# Designing a minibinder against an acyl-CoA dehydrogenase/oxidase C-terminal domain protein

The target is an acyl-CoA dehydrogenase/oxidase C-terminal domain-containing protein from Pseudomonadota, and the sequence used here may represent just one domain. The site is a mostly helical surface where hydrophobic side chains lie alongside several arginines and a glutamate.

Target sequence: MKEYDLGFDDFHIDEAALLGGQPGAGFKQLMQTFESARIQTAARAVGVAQSALDLAFKYALDRQQFGKPIFSFERISGKIVMMAAEILAARQLTYFAARRKEMNARCDLEAGMAKLLAARVAWAAADNGLQIHGGNGFALEYPISRVLCDARILNIFEGAAEIQADIIARRLVPTK

Starting binder, 69 residues: SREREAFDAKVVILLTLMGLFEDGVISEEEYDAAVDVLQTLNYEELVELAAIGDGRAMLKRFREIARQR

The two are predicted to dock like this:
Amino acid sequence: MKEYDLGFDDFHIDEAALLGGQPGAGFKQLMQTFESARIQTAARAVGVAQSALDLAFKYALDRQQFGKPIFSFERISGKIVMMAAEILAARQLTYFAARRKEMNARCDLEAGMAKLLAARVAWAAADNGLQIHGGNGFALEYPISRVLCDARILNIFEGAAEIQADIIARRLVPTK
Amino acid sequence: SREREAFDAKVVILLTLMGLFEDGVISEEEYDAAVDVLQTLNYEELVELAAIGDGRAMLKRFREIARQR
């Protein structure tokens, strides 16, 4: 049995994983790879968004203006509540898509929507987190600006590659 | 924009369908069919359905729209 061939059998397993060389099979495997990548990108974006929320919430509770935490001002607490709600929606969709993929169930819409939503939410959460920090958001001791850079990179790189891949896929399979 | 509003409405409807499926109100077959219908809805249909706060009420209206196709 090949499972008994220790760590070097991983090289043989990798060869089996590359069996998508058949015509038509390569396209199906390409599309399945994009679904996994979309879910992974969505999960990464949810993590970035959560980091922004955690940083902003801690800052809003610690930072005082007019003798009280800035979280007490509705403009600040309202941003935090909206960030939390949007993050929850993106997380729920991402986790559902992941469970569907794990079970080999259909999830192409869910994965695509999860990626688009989570990337938007990560950008919005990082931007609102920066606004909550005010001028301190650009200081080196406050990590929120790095979180904003992470959110922007997620939107730039994954979106462009996914658009190009969608163009290729449409050319391989006739659709309306 | 209309495009953003349509996407947001579609997210709300999809999350509602997911919840109905996970709660056992609709079967996996019904869920998959509903996802197919969701992808065909126009802007006005999406906004109408997304505005319905009750999941079972949304499902009832969703089925009415799907039947007319």

All structures and binding outcomes described here come from computation, and none has been measured.

The binder's first helix lays Phe7, Val11, Leu14, Leu15 and Met18 across a hydrophobic stretch that includes target Leu93, Phe96, Met113 and Leu117. Its second helix brings Tyr31 to target Phe96 and Glu110, and acidic side chains to target Arg100 and Arg106. Each candidate adds substitutions to the running best, which is initially the starting binder.

## Polar flanks and aromatic contacts

R4I with Q39F is predicted to render the binder far less potent at binding than the running best. Binder Arg4, in helix 1, originally rests against target Arg120 despite their shared positive charge, and binder Gln39, in helix 2, meets target Leu109. With both polar residues made hydrophobic, the binder has no reliable placement, so there are no new contacts to inspect and neither substitution can be singled out.

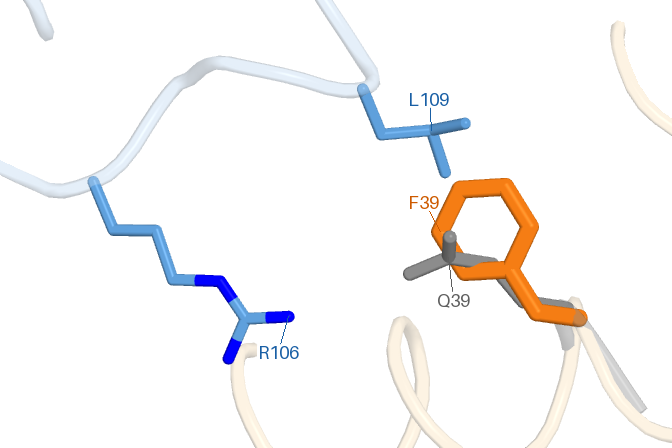
Q39F near target Arg106 and Leu109, with the variant laid onto the earlier pose, the old side chain gray, the new one orange and target residues blue. Each close-up shows one of several predicted models, with close polar atoms joined by dashes; some don't hold up in repeat predictions, and the text doesn't count them.

The binder with F7V and Y31I is expected to underperform the running best by a wide margin. Binder Phe7 spans target Met113, Leu116, Leu117 and Arg120, while binder Tyr31 lies against target Phe96 and hydrogen-bonds to target Glu110. No convincing complex emerges, plausibly because the shorter branched side chains cover less surface and isoleucine cannot supply that hydrogen bond.

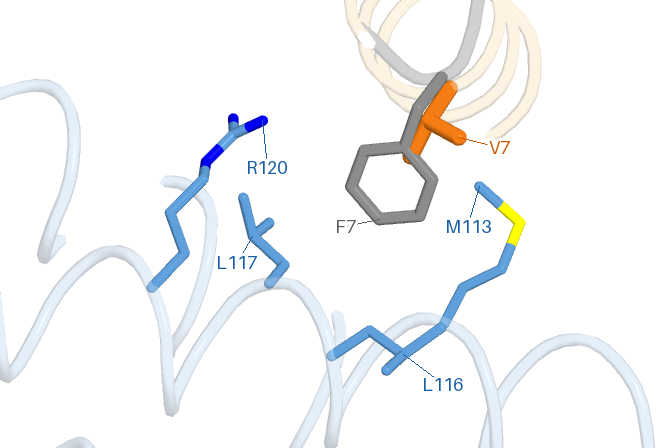
F7V laid onto the earlier pose, beside target Met113, Leu116, Leu117 and Arg120.

## The face of helix 1

In this binder, K10F with E44D boosts predicted binding. Binder Lys10 contacts target Met113, and Phe10 keeps that contact while reaching target Leu109. Binder position 44, in helix 3, has no lasting target contact in either form. A nonpolar side chain probably suits this hydrophobic patch better than lysine, although the substitutions are not tested separately.

Nearby, binder Leu14 trades target Leu93 for Met113, binder Val11 loses target Met113 and Leu117, and binder Asp32 settles against target Arg106. Both substitutions are carried forward.

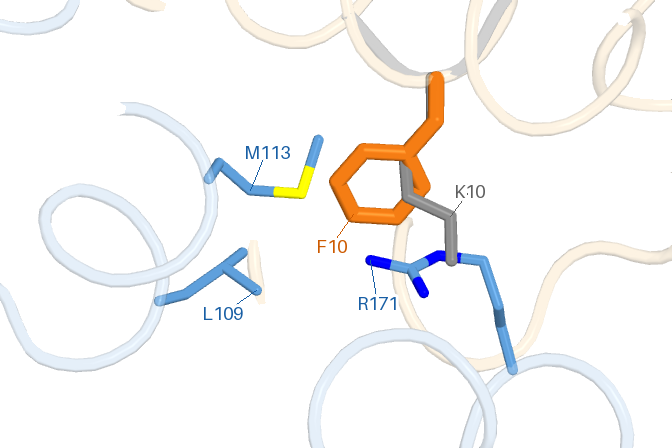
K10F with target Leu109, Met113 and Arg171, the old binder laid onto the new pose.

L15S with E22S leaves the binder's modelled hold on the target much looser. In the running best, Leu15 covers target Ala89 and Leu93, while Glu22 leans on target Phe96 and forms a salt bridge with target Arg99. Serine offers neither the hydrophobic bulk nor the negative charge, and either loss could explain why this candidate cannot be placed with confidence.

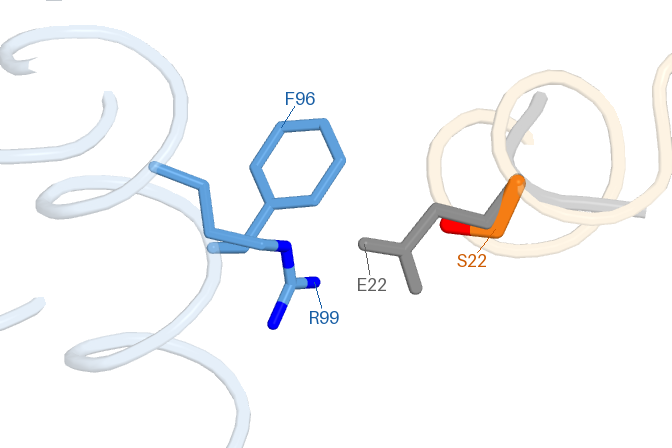
E22S beside target Phe96 and Arg99.

## Helix 2 and the start of helix 1

The Y31R variant is predicted to bind far worse, with no dependable bound arrangement. This time binder Tyr31 is changed alone. Arginine could in principle pair with target Glu110, but it removes the ring that meets target Phe96 and brings positive charge near target Arg100. The position seems to need tyrosine's combination of aromatic surface and hydrogen bonding.

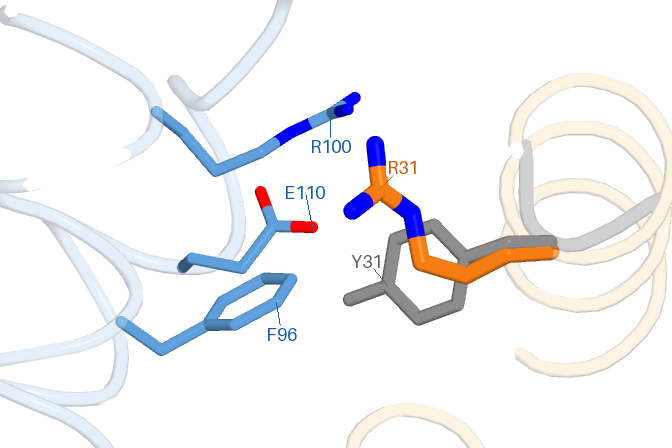
Y31R laid onto the earlier pose, among target Phe96, Arg100 and Glu110.

Computed affinity after R4K and L41R is about unchanged, and neither is kept. Binder Lys4 gives up the contact with target Arg120, and binder Arg41, in a loop, loses leucine's faint brush with target Arg171. Binder Leu14 also regains target Leu93. Neither original side chain appears to contribute much; at position 4, lost packing may be offset by relief from charge repulsion.

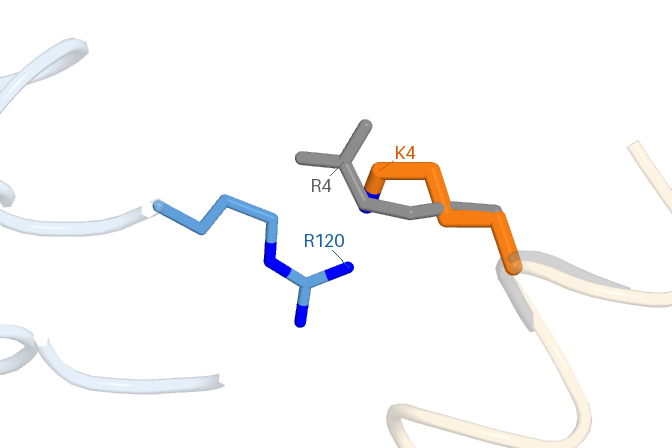
R4K beside target Arg120.

V35W is predicted to make the binder much less potent than the running best. Binder Val35, in helix 2, only grazes target Arg106, Leu109 and Glu110, but light contact need not mean spare room. The candidate finds no credible docked position, perhaps because tryptophan is too bulky to let the helix approach.

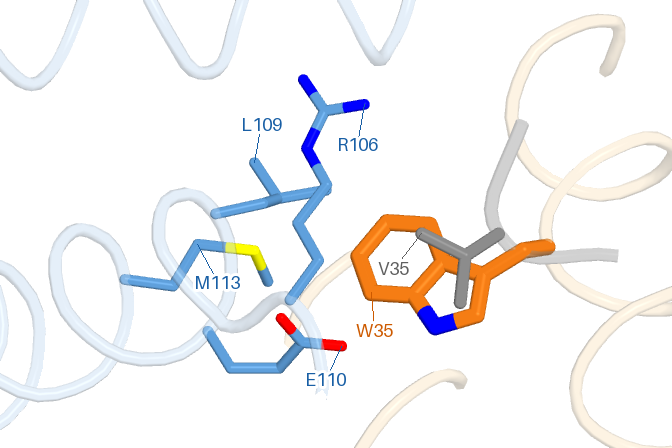
V35W among target Arg106, Leu109, Glu110 and Met113.

The binder with Q39M underperforms the running best in the prediction. Binder Met39 keeps glutamine's contact with target Leu109 and adds one with target Ile168. These contacts do not explain the decline, a reminder that touching more of the target does not guarantee a better design.

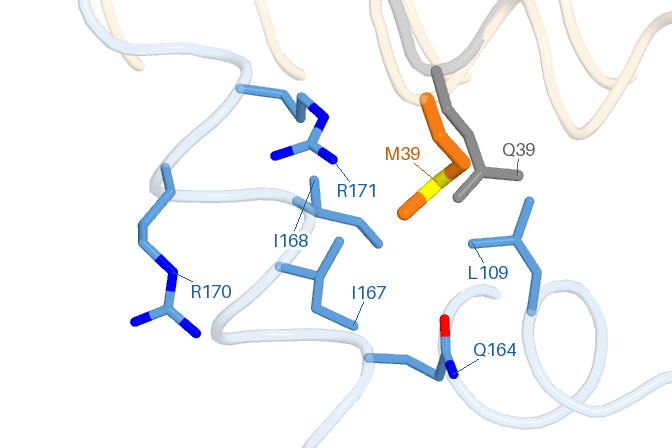
Q39M with target Leu109, Ile168 and nearby residues including Gln164 and Arg171.

In this binder, F7D with D32P sharply reduces expected binding and leaves the bound geometry uncertain. F7D puts a carboxylate where the binder's ring covers target Met113, Leu116 and Leu117. D32P removes a salt bridge to target Arg100, at a position that also makes a backbone hydrogen bond with target Arg106, and proline may distort helix 2. Either change could be enough.

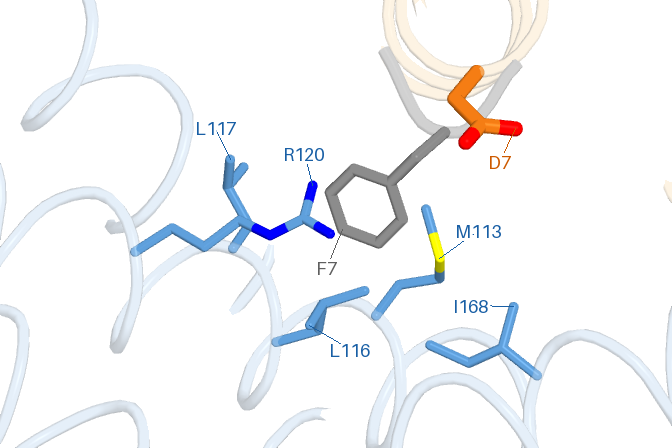
F7D with target Met113, Leu116, Leu117, Arg120 and Ile168.

## Helix 3 and the patch at target Leu109 and Met113

Y43F with L46R leaves the predicted hold tighter than that of the running best. Both sit in binder helix 3. Position 43 makes no persistent target contact before or after, and Arg46 loses leucine's marginal contact with target Arg171. Direct contacts do not account for the gain, though an effect on the binder's own fold is possible. Both substitutions are kept.

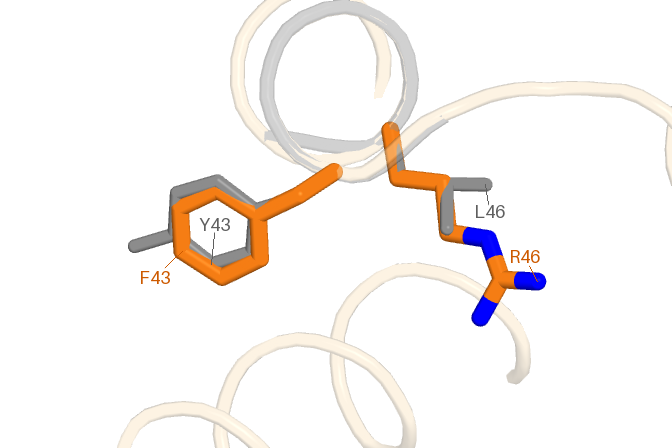
Y43F and L46R, with the old binder laid onto the new pose and no target residue close enough to draw.

The F10M variant is expected to bind better, and it becomes the running best. Binder Met10 touches target Leu109 and Met113, just as phenylalanine does. The difference appears in its neighbours: binder Val11 recovers target Met113 and Leu117, and binder Leu14 gains contact with target Glu110. Flexible methionine may fill the patch while letting helix 1 sit more snugly than a rigid ring allows.

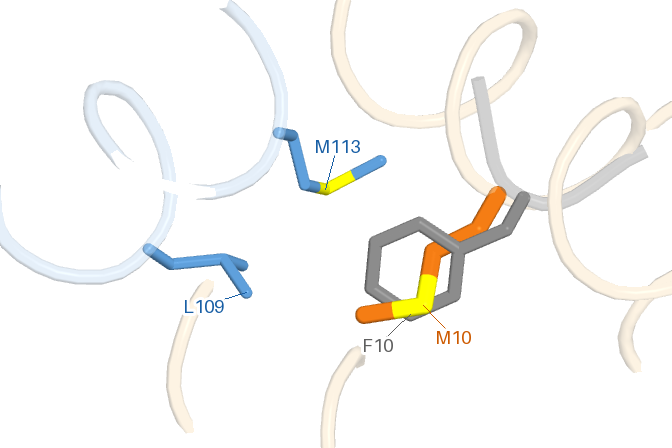
F10M beside target Leu109 and Met113.

## Around target Arg100, Arg106 and Leu109

Predicted affinity after Y31T and V35E is greatly reduced, with no trustworthy pose. In the running best, Tyr31 contacts target Phe96, Arg100 and Glu110, and Val35 rests on target Leu109. Threonine is probably too short to replace the tyrosine, while glutamate brings charge beside that leucine and near acidic target Glu110. Their separate effects are unknown.

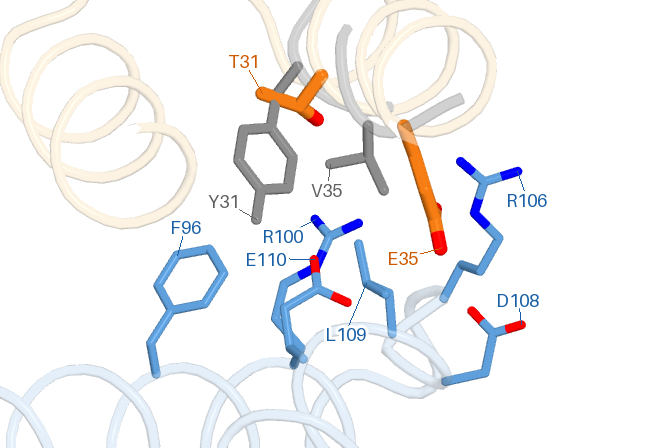
Y31T and V35E laid onto the earlier pose, with target Phe96, Arg100, Arg106, Asp108, Leu109 and Glu110.

R4E with D32E is modelled to leave the binder about as potent as the running best, which stays in place. Binder Glu4 removes the like-charge pairing with target Arg120 but scarcely reaches that residue. Binder Glu32 preserves the salt bridge to target Arg100 and the backbone hydrogen bond with target Arg106, and also presses against the latter. Either acidic side chain seems workable at position 32.

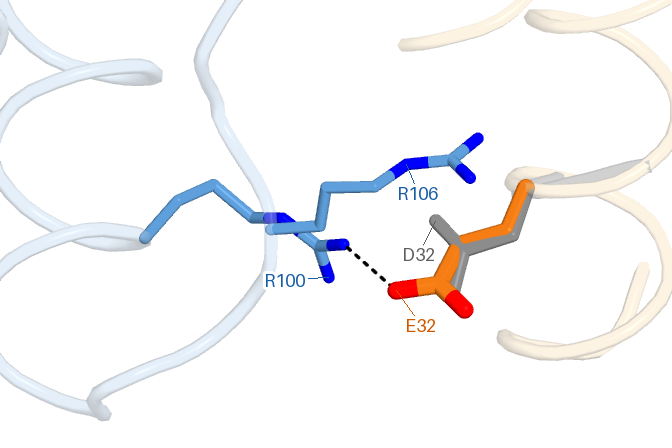
D32E with target Arg100 and Arg106, the old binder laid onto the new pose.

The binder with M10Y and L38Y is predicted to fall far short of the running best. In helix 2, binder Tyr38 makes fuller contact with target Leu109 than leucine does, but binder Tyr10 loses that residue and retains only target Met113. Binder Leu14 also loses target Glu110, and binder Leu15 loses target Leu93. One or both rings may be unseating helix 1.

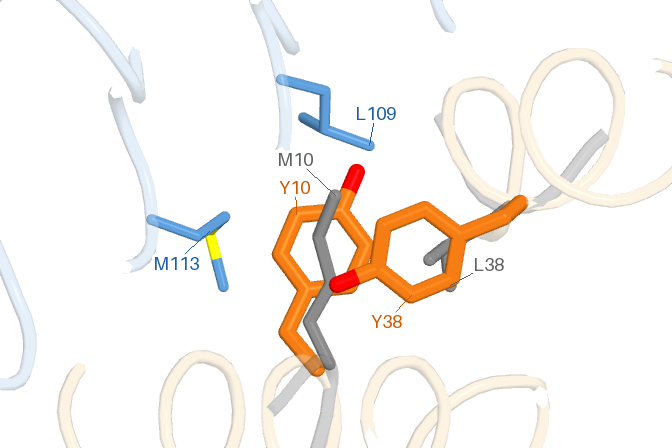
M10Y and L38Y with target Leu109 and Met113, the old binder laid onto the new pose.

In this binder, L38E strongly reduces computed binding. Both side chains merely skim target Leu109, yet binder Met10 loses contact with that residue and binder Leu14 loses target Met113. Binder Leu38 may therefore support the hydrophobic packing around it, a role poorly suited to a charged side chain.

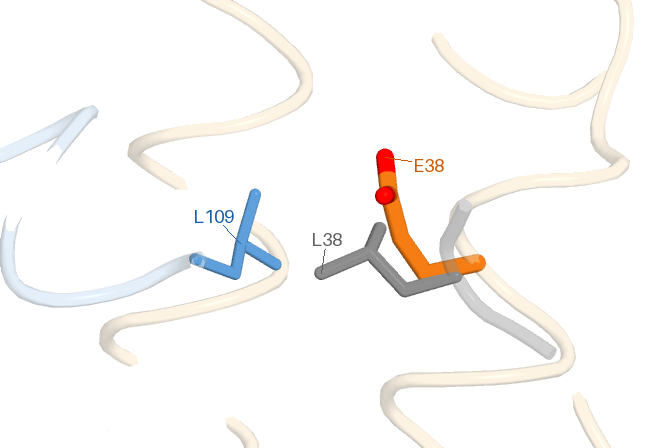
L38E beside target Leu109.

## The interface as a whole

The best design overall is the candidate produced by F10M. Relative to the starting binder it carries K10M, Y43F, E44D and L46R, and it is predicted to bind far better, with a confidently modelled interface.

Final sequence: SREREAFDAMVVILLTLMGLFEDGVISEEEYDAAVDVLQTLNFDERVELAAIGDGRAMLKRFREIARQR

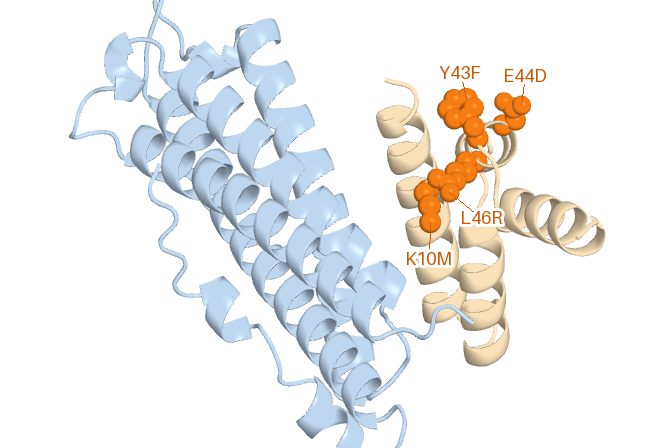
The whole final complex, with the target pale blue, the binder pale orange and side chains that differ from the start as orange spheres.

The predictions favor a hydrophobic face on binder helix 1, formed by Phe7, Met10, Val11, Leu14, Leu15, Met18 and Phe21, with flexible methionine the preferred option among those tried at position 10. On helix 2 they favor Tyr31 against target Phe96 and Glu110, with compact Val35, nonpolar Leu38 and polar Gln39 around target Leu109.

Acidic binder residues meet the target's arginines in the model: Asp8 pairs with Arg120, Glu22 with Arg99, Glu28 and Asp32 with Arg100, and Asp36 with Arg106, although their individual contributions are not isolated. Binder position 4 appears to accept either charge.

The predictions argue against arginine at binder position 31, tryptophan at 35, glutamate at 38 and, less strongly, methionine at 39. Paired substitutions also suggest avoiding smaller or charged replacements for Phe7, serines at 15 and 22, tyrosines together at 10 and 38, and proline within helix 2.